Engineer: The target is a fimbrial protein from Proteus, with this sequence: MMSFHFYKYKLLQILMFWIACVLNTNADVLINISATMLAPACSITSTDGYDPIEVNFDIVNVEKLNISPPRKSFSIFISECDLTKSLAIVISPKANGSMMAKGRNILATSVEGLGISFSDITMDKDTSIDVGKKQQIYPEILNNKGKIDIQSELINTKPINELPKGFFNASMSVLITYN

The starting design is a 66-residue minibinder: NPPPDDEDEDELDRRRRTRILINAPLYVLPEDDDEDDEEREAILAEARREYEEGAAESLREVLAEQ

The two are predicted to dock like this:
């Protein structure tokens, strides 16, 4: 007469089988660590869509540099990236490198002693932009695009009488990235 | 070593950068009065010629970097 004893072991065996089934639910957690989690890179355009952007200071009267330094502004449009995130600008010199003026790093020109300083003037700001430095910007947002307005100003570090006359050039690249 | 993702790198560089070329002629202009109008006009004409030639060369140099 072992019916109840066999049923007792059968129930225990079923219980152990249930516990084993529960313990076989493995944590199938896939940890996906990849660059695809990065926000998309910003796209940069000019008003006319041309690359490079050409900034013409017109004819510069050298004798007026100390009195009324020439200024020219241009706009950069930012798209195809997350405009809700903090954005930064990096100005990288090309042809003539950078130079120091008034304790700031500015863009050098082909004329020794003549450089170009930059400012963010978006929405009536006046915030200097150092060359070669990652610096936060606050674009104006219009129709899912960012717009920044940059002012260029000529700066001489040599006396006007020591500046070579003739044509000058300067070139740089601009990167818009997340801060 | 084959170059990885050359096409992707070019796309990212295009998306992340813009090039800016800044040019002008530097001259001394006489005061704007009637006696010096011809000299002033000659200086302006020369400056415009020099700008056009120099800007075209600078643009060619920048474009050749790509």
């Amino acid at each position: 007469m072992m019916s109840f004893h066999f049923y007792k072991y059968k129930l225990l065996q079923i219980l152990m089988f249930w516990i084993a089934c529960v313990l076989n639910t493995n944590a199938d957690v896939l940890i996906n660590i990849s660059a695809t989690m990065l926000a998309p890179a910003c796209s940069i355009t000019s008003t006319d869509g041309y690359d490079p952007i050409e900034v013409n200071f017109d004819i510069v009267n050298v004798e007026k540099l100390n009195i009324s330094p020439p200024r020219k502004s241009f706009s950069i449009f930012i798209s195809e990236c997350d405009l809700t995130k903090s954005l930064a600008i990096v100005i990288s010199p090309k042809a003539n490198g950078s130079m120091m003026a008034k304790g700031r790093n500015i863009l050098a020109t082909s004329v020794e002693g003549l450089g170009i300083s930059f400012s963010d003037i978006t929405m009536d700001k006046d915030t200097s932009i150092d060359v070669g430095k990652k610096q936060q910007i606050y674009p104006e947002i219009l129709n899912n695009k960012g717009k920044i307005d940059i002012q260029s100003e000529l700066i001489n570090t040599k006396p006007i009488n020591e500046l070579p006359k003739g044509f000058f050039n300067a070139s740089m690249s601009v990167l818009i990235t997340y801060n | 070593n084959p170059p990885p993702d050359d096409e992707d790198e070019d796309e990212l560089d295009r998306r992340r950068r813009t090039r800016i070329l800044i040019n002008a002629p530097l001259y001394v202009l006489p005061e704007d009065d009637d006696e010096d109008d011809e000299e002033r006009e000659a200086i302006l004409a020369e400056a415009r010629r020099e700008y056009e030639e120099g800007a075209a060369e600078s643009l060619r140099e920048v474009l050749a970097e790509q």

Where do they meet?

Analyst: Binder residues 18 to 27 form a strand that lies between two stretches of the target, making backbone hydrogen bonds with I53 to V62 on one side and G166 to V174 on the other. The binder's first helix leads into this strand, and its second rests near target P52, I59 and F167. Every structure here is computed, and every effect on binding is a prediction rather than a measurement.

Engineer: Does I20K compromise binding relative to the starting design?

Analyst: Yes, it's predicted to. Binder I20 sits in the strand, nestled among target I53, F74, M172 and V174. The lysine mutant has no reliable modelled placement, so its contacts are unknown, but burying a charge among those nonpolar side chains is probably costly.

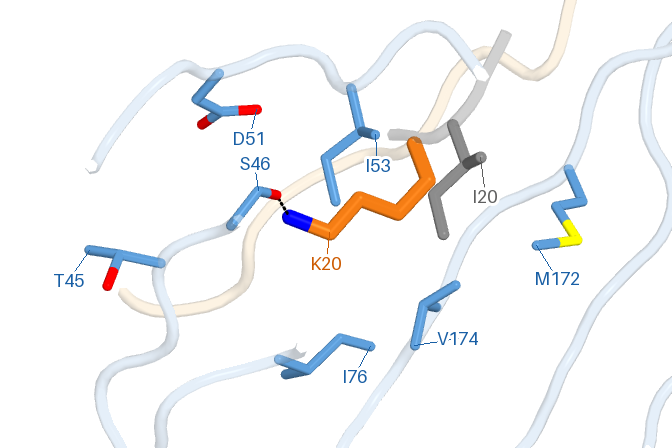
I20K near target I53, M172 and V174, with the old side chain gray, the new one orange and target residues blue. Here and below, any dashes link polar atoms that lie close in one sampled model; some don't hold up in repeat predictions, and the text doesn't count them.

Engineer: Give me a call on T18Q: keep, cut, or indifferent?

Analyst: Keep; predicted binding improves. At the start of the strand, threonine touches target I44 and I53 and pairs with the V174 backbone. Glutamine does the same, and its longer side chain also hydrogen-bonds to the backbone of target Y50. Binder R19 and L21 gain contacts too, so that bond may not be the cause. This becomes the best design so far.

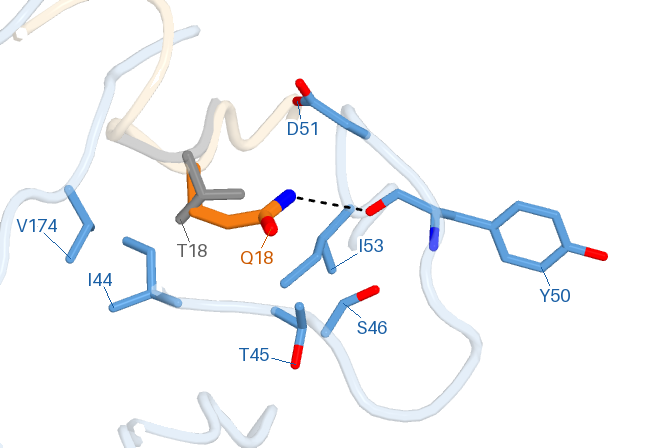
T18Q with target I44, Y50, I53 and V174.

Engineer: Quick sanity check on V62W: gain, loss, or wash?

Analyst: A predicted loss. Binder V62, in the second helix, rests on target P52. Tryptophan extends to target D51 as well, while binder R19 loses its salt bridge to D51 and ends up near the like-charged target K94. The big ring seems to crowd out a useful charge pair.

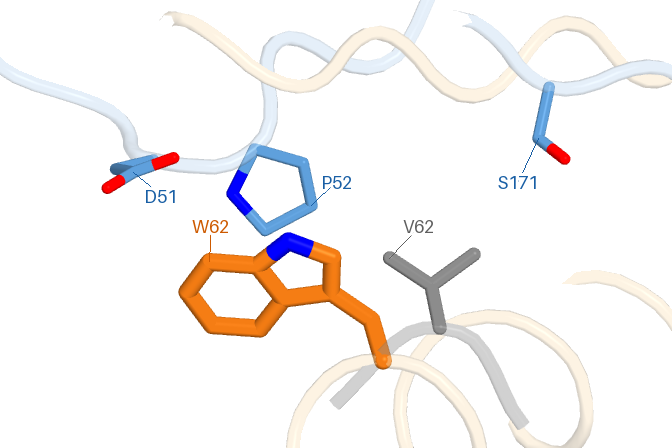
V62W beside target D51 and P52.

Engineer: Does E50V weaken or strengthen binding to the target?

Analyst: It strengthens it, in the prediction. Binder E50, also in the second helix, touches target G166 and F167 and hydrogen-bonds to the F167 backbone. Valine keeps only the contact with F167. A nonpolar neighbour may suit that aromatic residue better than a charged one, though binder Y27 and Y51 also shift their contacts. The best design so far is now T18Q/E50V.

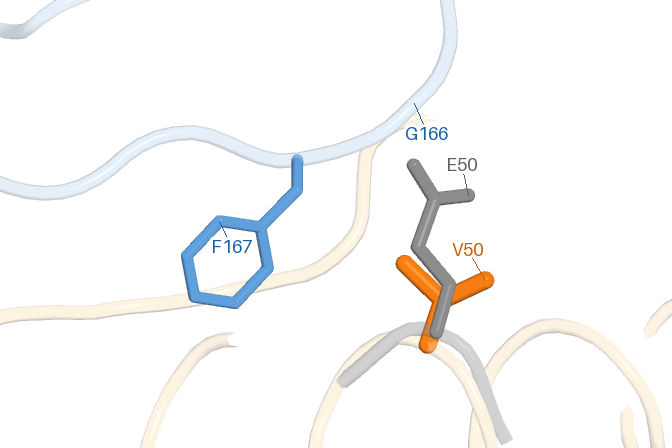
E50V next to target G166 and F167.

Engineer: True or false: R16Y makes the binder a weaker binder of the target.

Analyst: False; its predicted binding barely shifts. Binder R16, in the first helix, leans on target A41. Tyrosine reaches C42 as well, to no apparent benefit, so arginine stays.

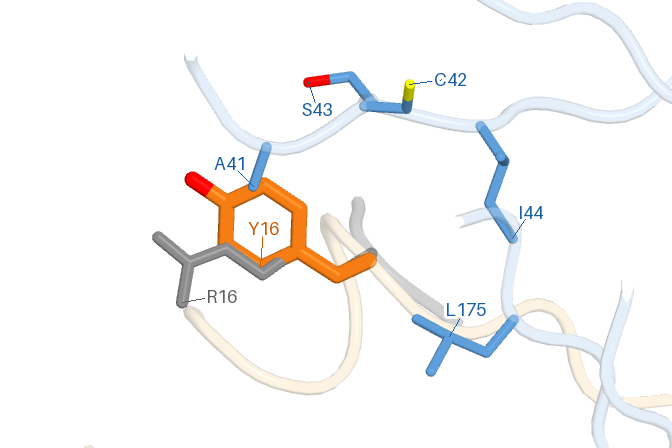
R16Y near target A41 and C42.

Engineer: What's the effect of R17I on binding?

Analyst: Neutral, as modelled. In the loop just before the binder's strand, arginine lies against target L175, whereas isoleucine meets S173. Trading one peripheral contact for another seems to matter little, and the mutation isn't carried forward.

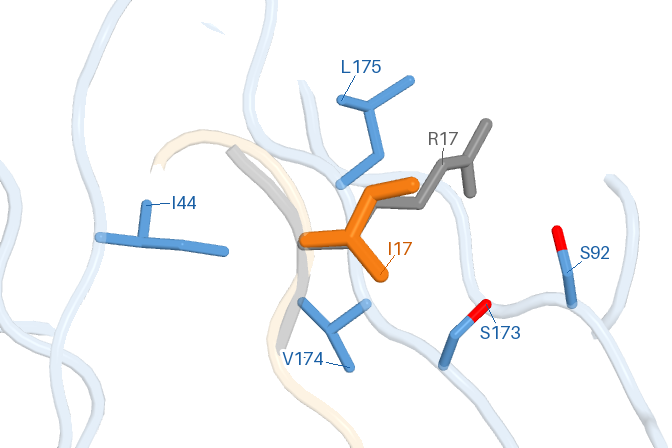
R17I with target S173 and L175.

Engineer: Does L21E compromise binding relative to the best design so far?

Analyst: Yes, severely, by the prediction. Binder L21, midway along the strand, covers target P52. Glutamate keeps that contact and the backbone pairing with target I53 and V55, and even adds a hydrogen bond to S171. But binder R19 loses some of its hold on target D51. The likely problem is a negative charge in a sheltered spot near the target's acidic D51 and E54.

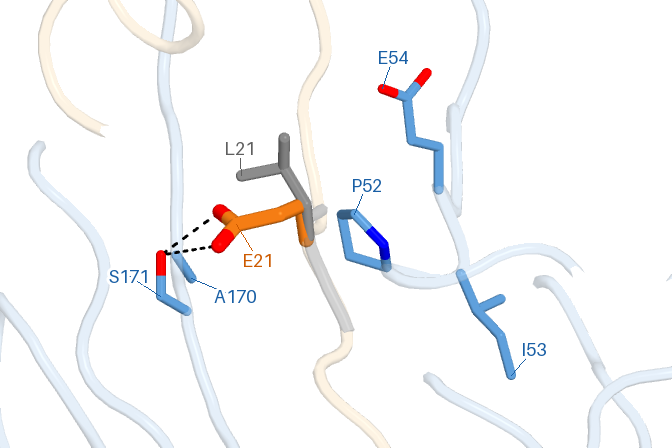
L21E among target P52, E54 and S171.

Engineer: Your call on R14Y: keep, cut, or indifferent?

Analyst: Indifferent; computed binding is flat. Either side chain at this first-helix position only grazes target D51, so there is little to gain or lose. R14 stays.

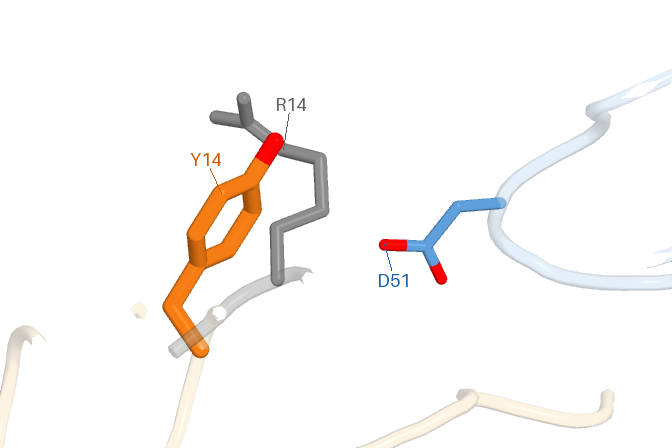
R14Y and target D51.

Engineer: Is Q18T a gain, a loss, or a wash?

Analyst: A predicted loss. Restoring threonine gives up the hydrogen bonds that glutamine makes in this design to the backbone of target S46 and Y50, along with its contact with I53. That agrees with the earlier comparison, now with E50V present, so Q18 stays.

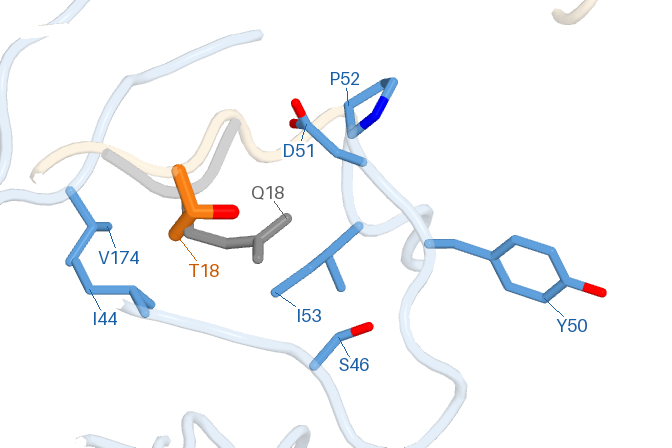
Q18T with target I44, S46, Y50 and I53.

Engineer: Does Y51L weaken or strengthen binding?

Analyst: Neither; it's expected to hold steady. From the second helix, both tyrosine and leucine lie against target N56, and binder N23, P25 and Y27 pick up contacts in the mutant. The aromatic ring seems dispensable here, but with no advantage from leucine, Y51 remains.

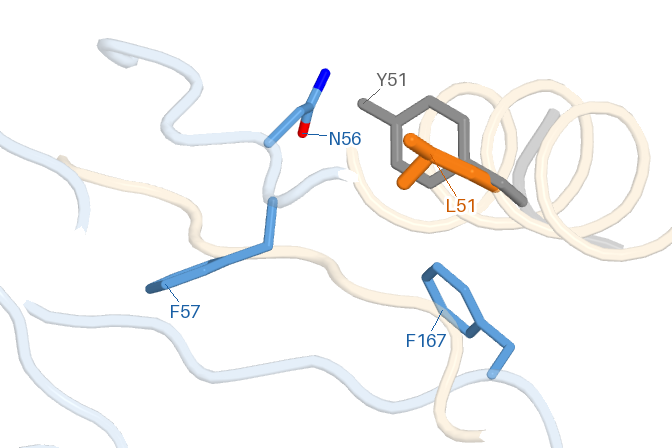
Y51L beside target N56 and F167.

Engineer: True or false: Q18P makes this a weaker binder.

Analyst: False; predicted binding is about the same. Proline can't make glutamine's side-chain hydrogen bonds, yet it still touches target I44 and I53 and keeps a backbone bond with V174. So those side-chain bonds look optional, and a good fit against the two isoleucines may count for more. Q18 is retained.

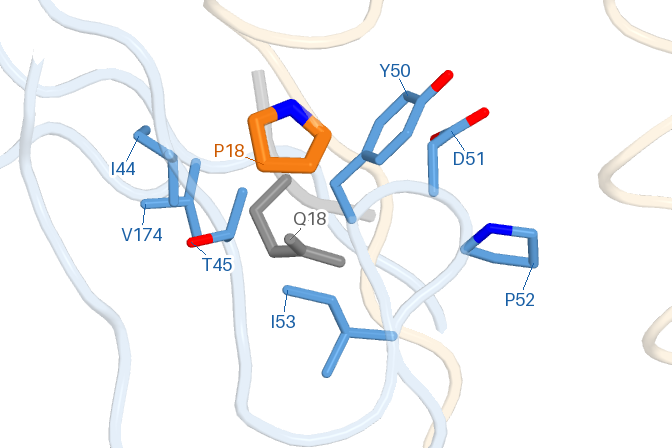
Q18P with target I44, I53 and V174.

Engineer: What does A24E do to binding?

Analyst: Negative, and strongly so in the prediction. Binder A24 points from the strand toward target F57 and F168 and pairs with the F168 backbone. The mutant can't be placed with confidence. Glutamate is both larger and charged, and either property could be unwelcome between those aromatic residues.

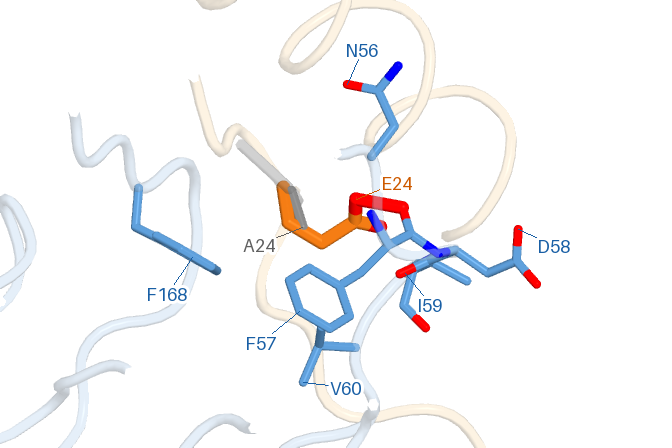
A24E near target F57 and F168.

Engineer: Does Q18W compromise binding relative to the best design so far?

Analyst: Yes, predicted binding drops. Tryptophan keeps the contacts with target I44 and I53, still hydrogen-bonds to the Y50 backbone, and spreads over T45, S46 and D51. Those contacts don't explain the drop, though the ring may be too bulky to sit comfortably.

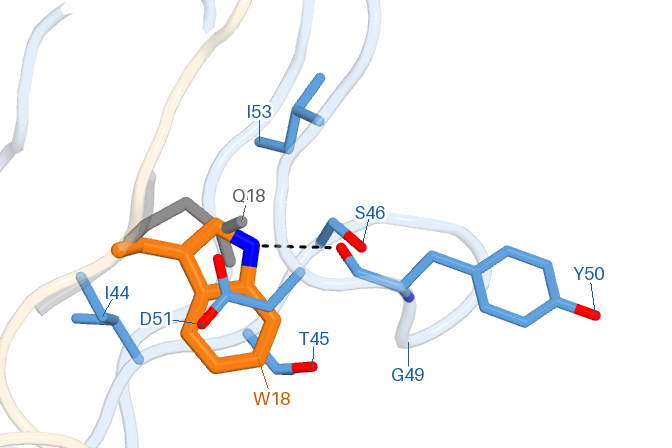
Q18W among target I44, T45, S46, Y50, D51 and I53.

Engineer: Keep, cut, or indifferent on R16L?

Analyst: Indifferent; modelled binding is level. Leucine touches target A41 just as arginine does. With charged, aromatic and aliphatic side chains faring alike, this position appears tolerant, and R16 stays.

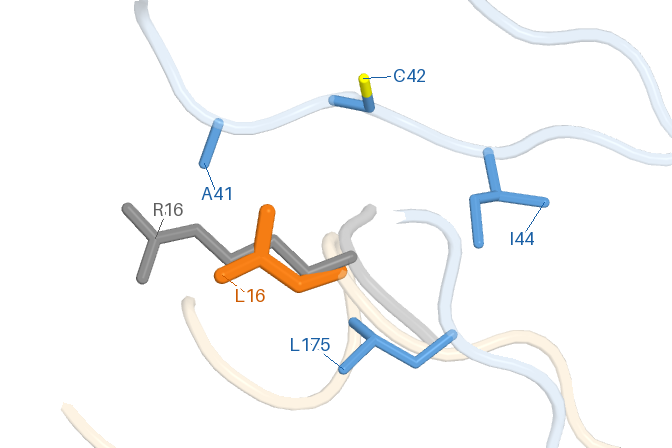
R16L near target A41.

Engineer: Quick check on Q18I: gain, loss, or wash?

Analyst: A predicted wash. Isoleucine gives up glutamine's side-chain hydrogen bonds but holds target I44 and I53 and also meets T45, S46 and D51. Like proline, it suggests that a nonpolar side chain of moderate size will do. It's branched like threonine, so branching alone is unlikely to be threonine's drawback. Q18 stays.

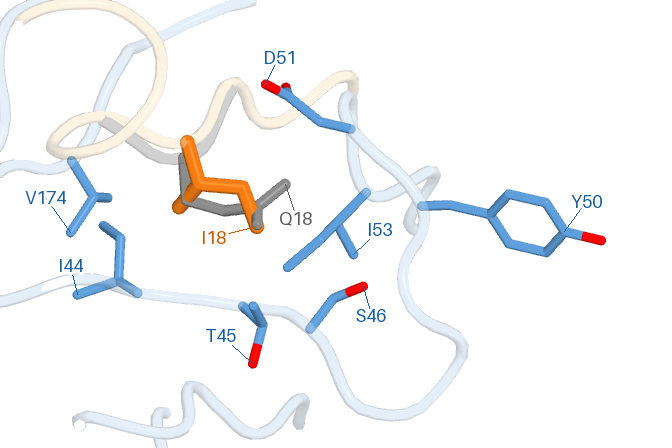
Q18I with target I44, T45, S46, D51 and I53.

Engineer: Does P25Y weaken or strengthen binding to the target?

Analyst: It's predicted to strengthen it. Binder P25, late in the strand, touches target I59 and pairs with the V60 backbone. Tyrosine keeps both, adds a backbone hydrogen bond to target D58, and reaches G166 and F167. Proline has no backbone NH to donate, so replacing it plausibly completes the strand pairing while the ring covers more surface. This mutant can't separate the two effects. The best design so far becomes T18Q/P25Y/E50V.

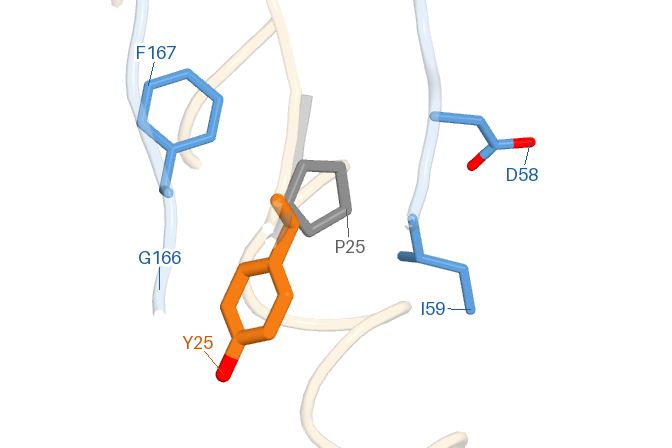
P25Y with target D58, I59, G166 and F167.

Engineer: True or false: I20V makes the binder a weaker binder of the target.

Analyst: False; computed binding hardly moves. The shorter valine loses touch with target I53 and V174 but keeps F74, M172 and the backbone pairing. Set beside the lysine mutant, this suggests the pocket cares more about nonpolar character than about being completely filled. I20 stays.

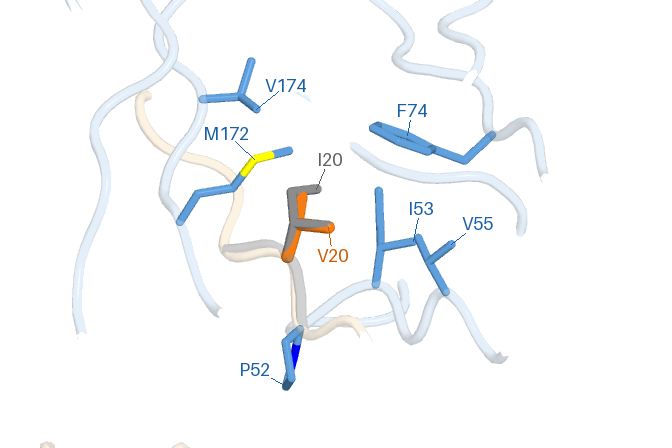
I20V among target I53, F74, M172 and V174.

Engineer: Which design comes out best overall?

Analyst: T18Q/P25Y/E50V, which has a confidently modelled interface and is predicted to bind far better than the starting design. Its sequence is: NPPPDDEDEDELDRRRRQRILINAYLYVLPEDDDEDDEEREAILAEARRVYEEGAAESLREVLAEQ

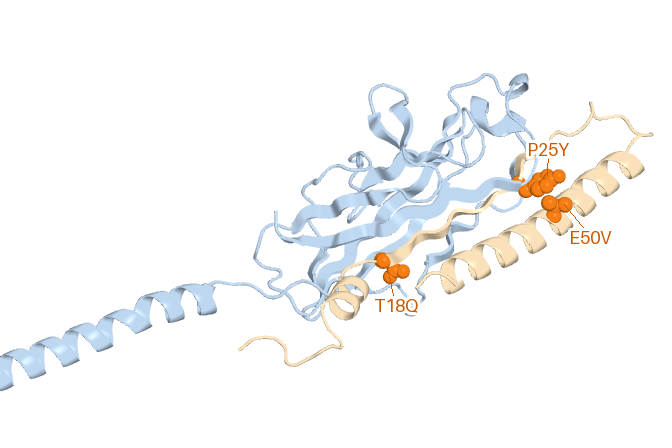
The whole final complex, with the target pale blue, the binder pale orange and the side chains that differ from the start as orange spheres.

Engineer: So what does this target want from a binder?

Analyst: The predictions favor a strand that pairs with the target's backbone along both edges and turns nonpolar side chains into the groove between them. That means isoleucine or valine at binder position 20, against target F74 and M172, and a small residue like alanine at 24, by F168. Binder I22 and L26 also make hydrophobic contacts, though neither is varied here. On the strand's other face, they favor leucine at 21 over target P52, and tyrosine at 25, with a free backbone NH and a ring reaching I59 and F167.

At binder position 18, glutamine, isoleucine and proline all suit target I44 and I53 better than threonine or tryptophan appear to. In the second helix, valine is preferred over glutamate at 50, and a compact residue at 62 leaves room for binder R19 to pair with target D51. Binder positions 14, 16, 17 and 51 tolerate the substitutions tried.

The things to avoid are lysine at 20, glutamate at 21 or 24, proline at 25, and tryptophan at 18 or 62. An added contact or hydrogen bond doesn't by itself improve predicted binding; the side chain's size and charge have to suit its surroundings.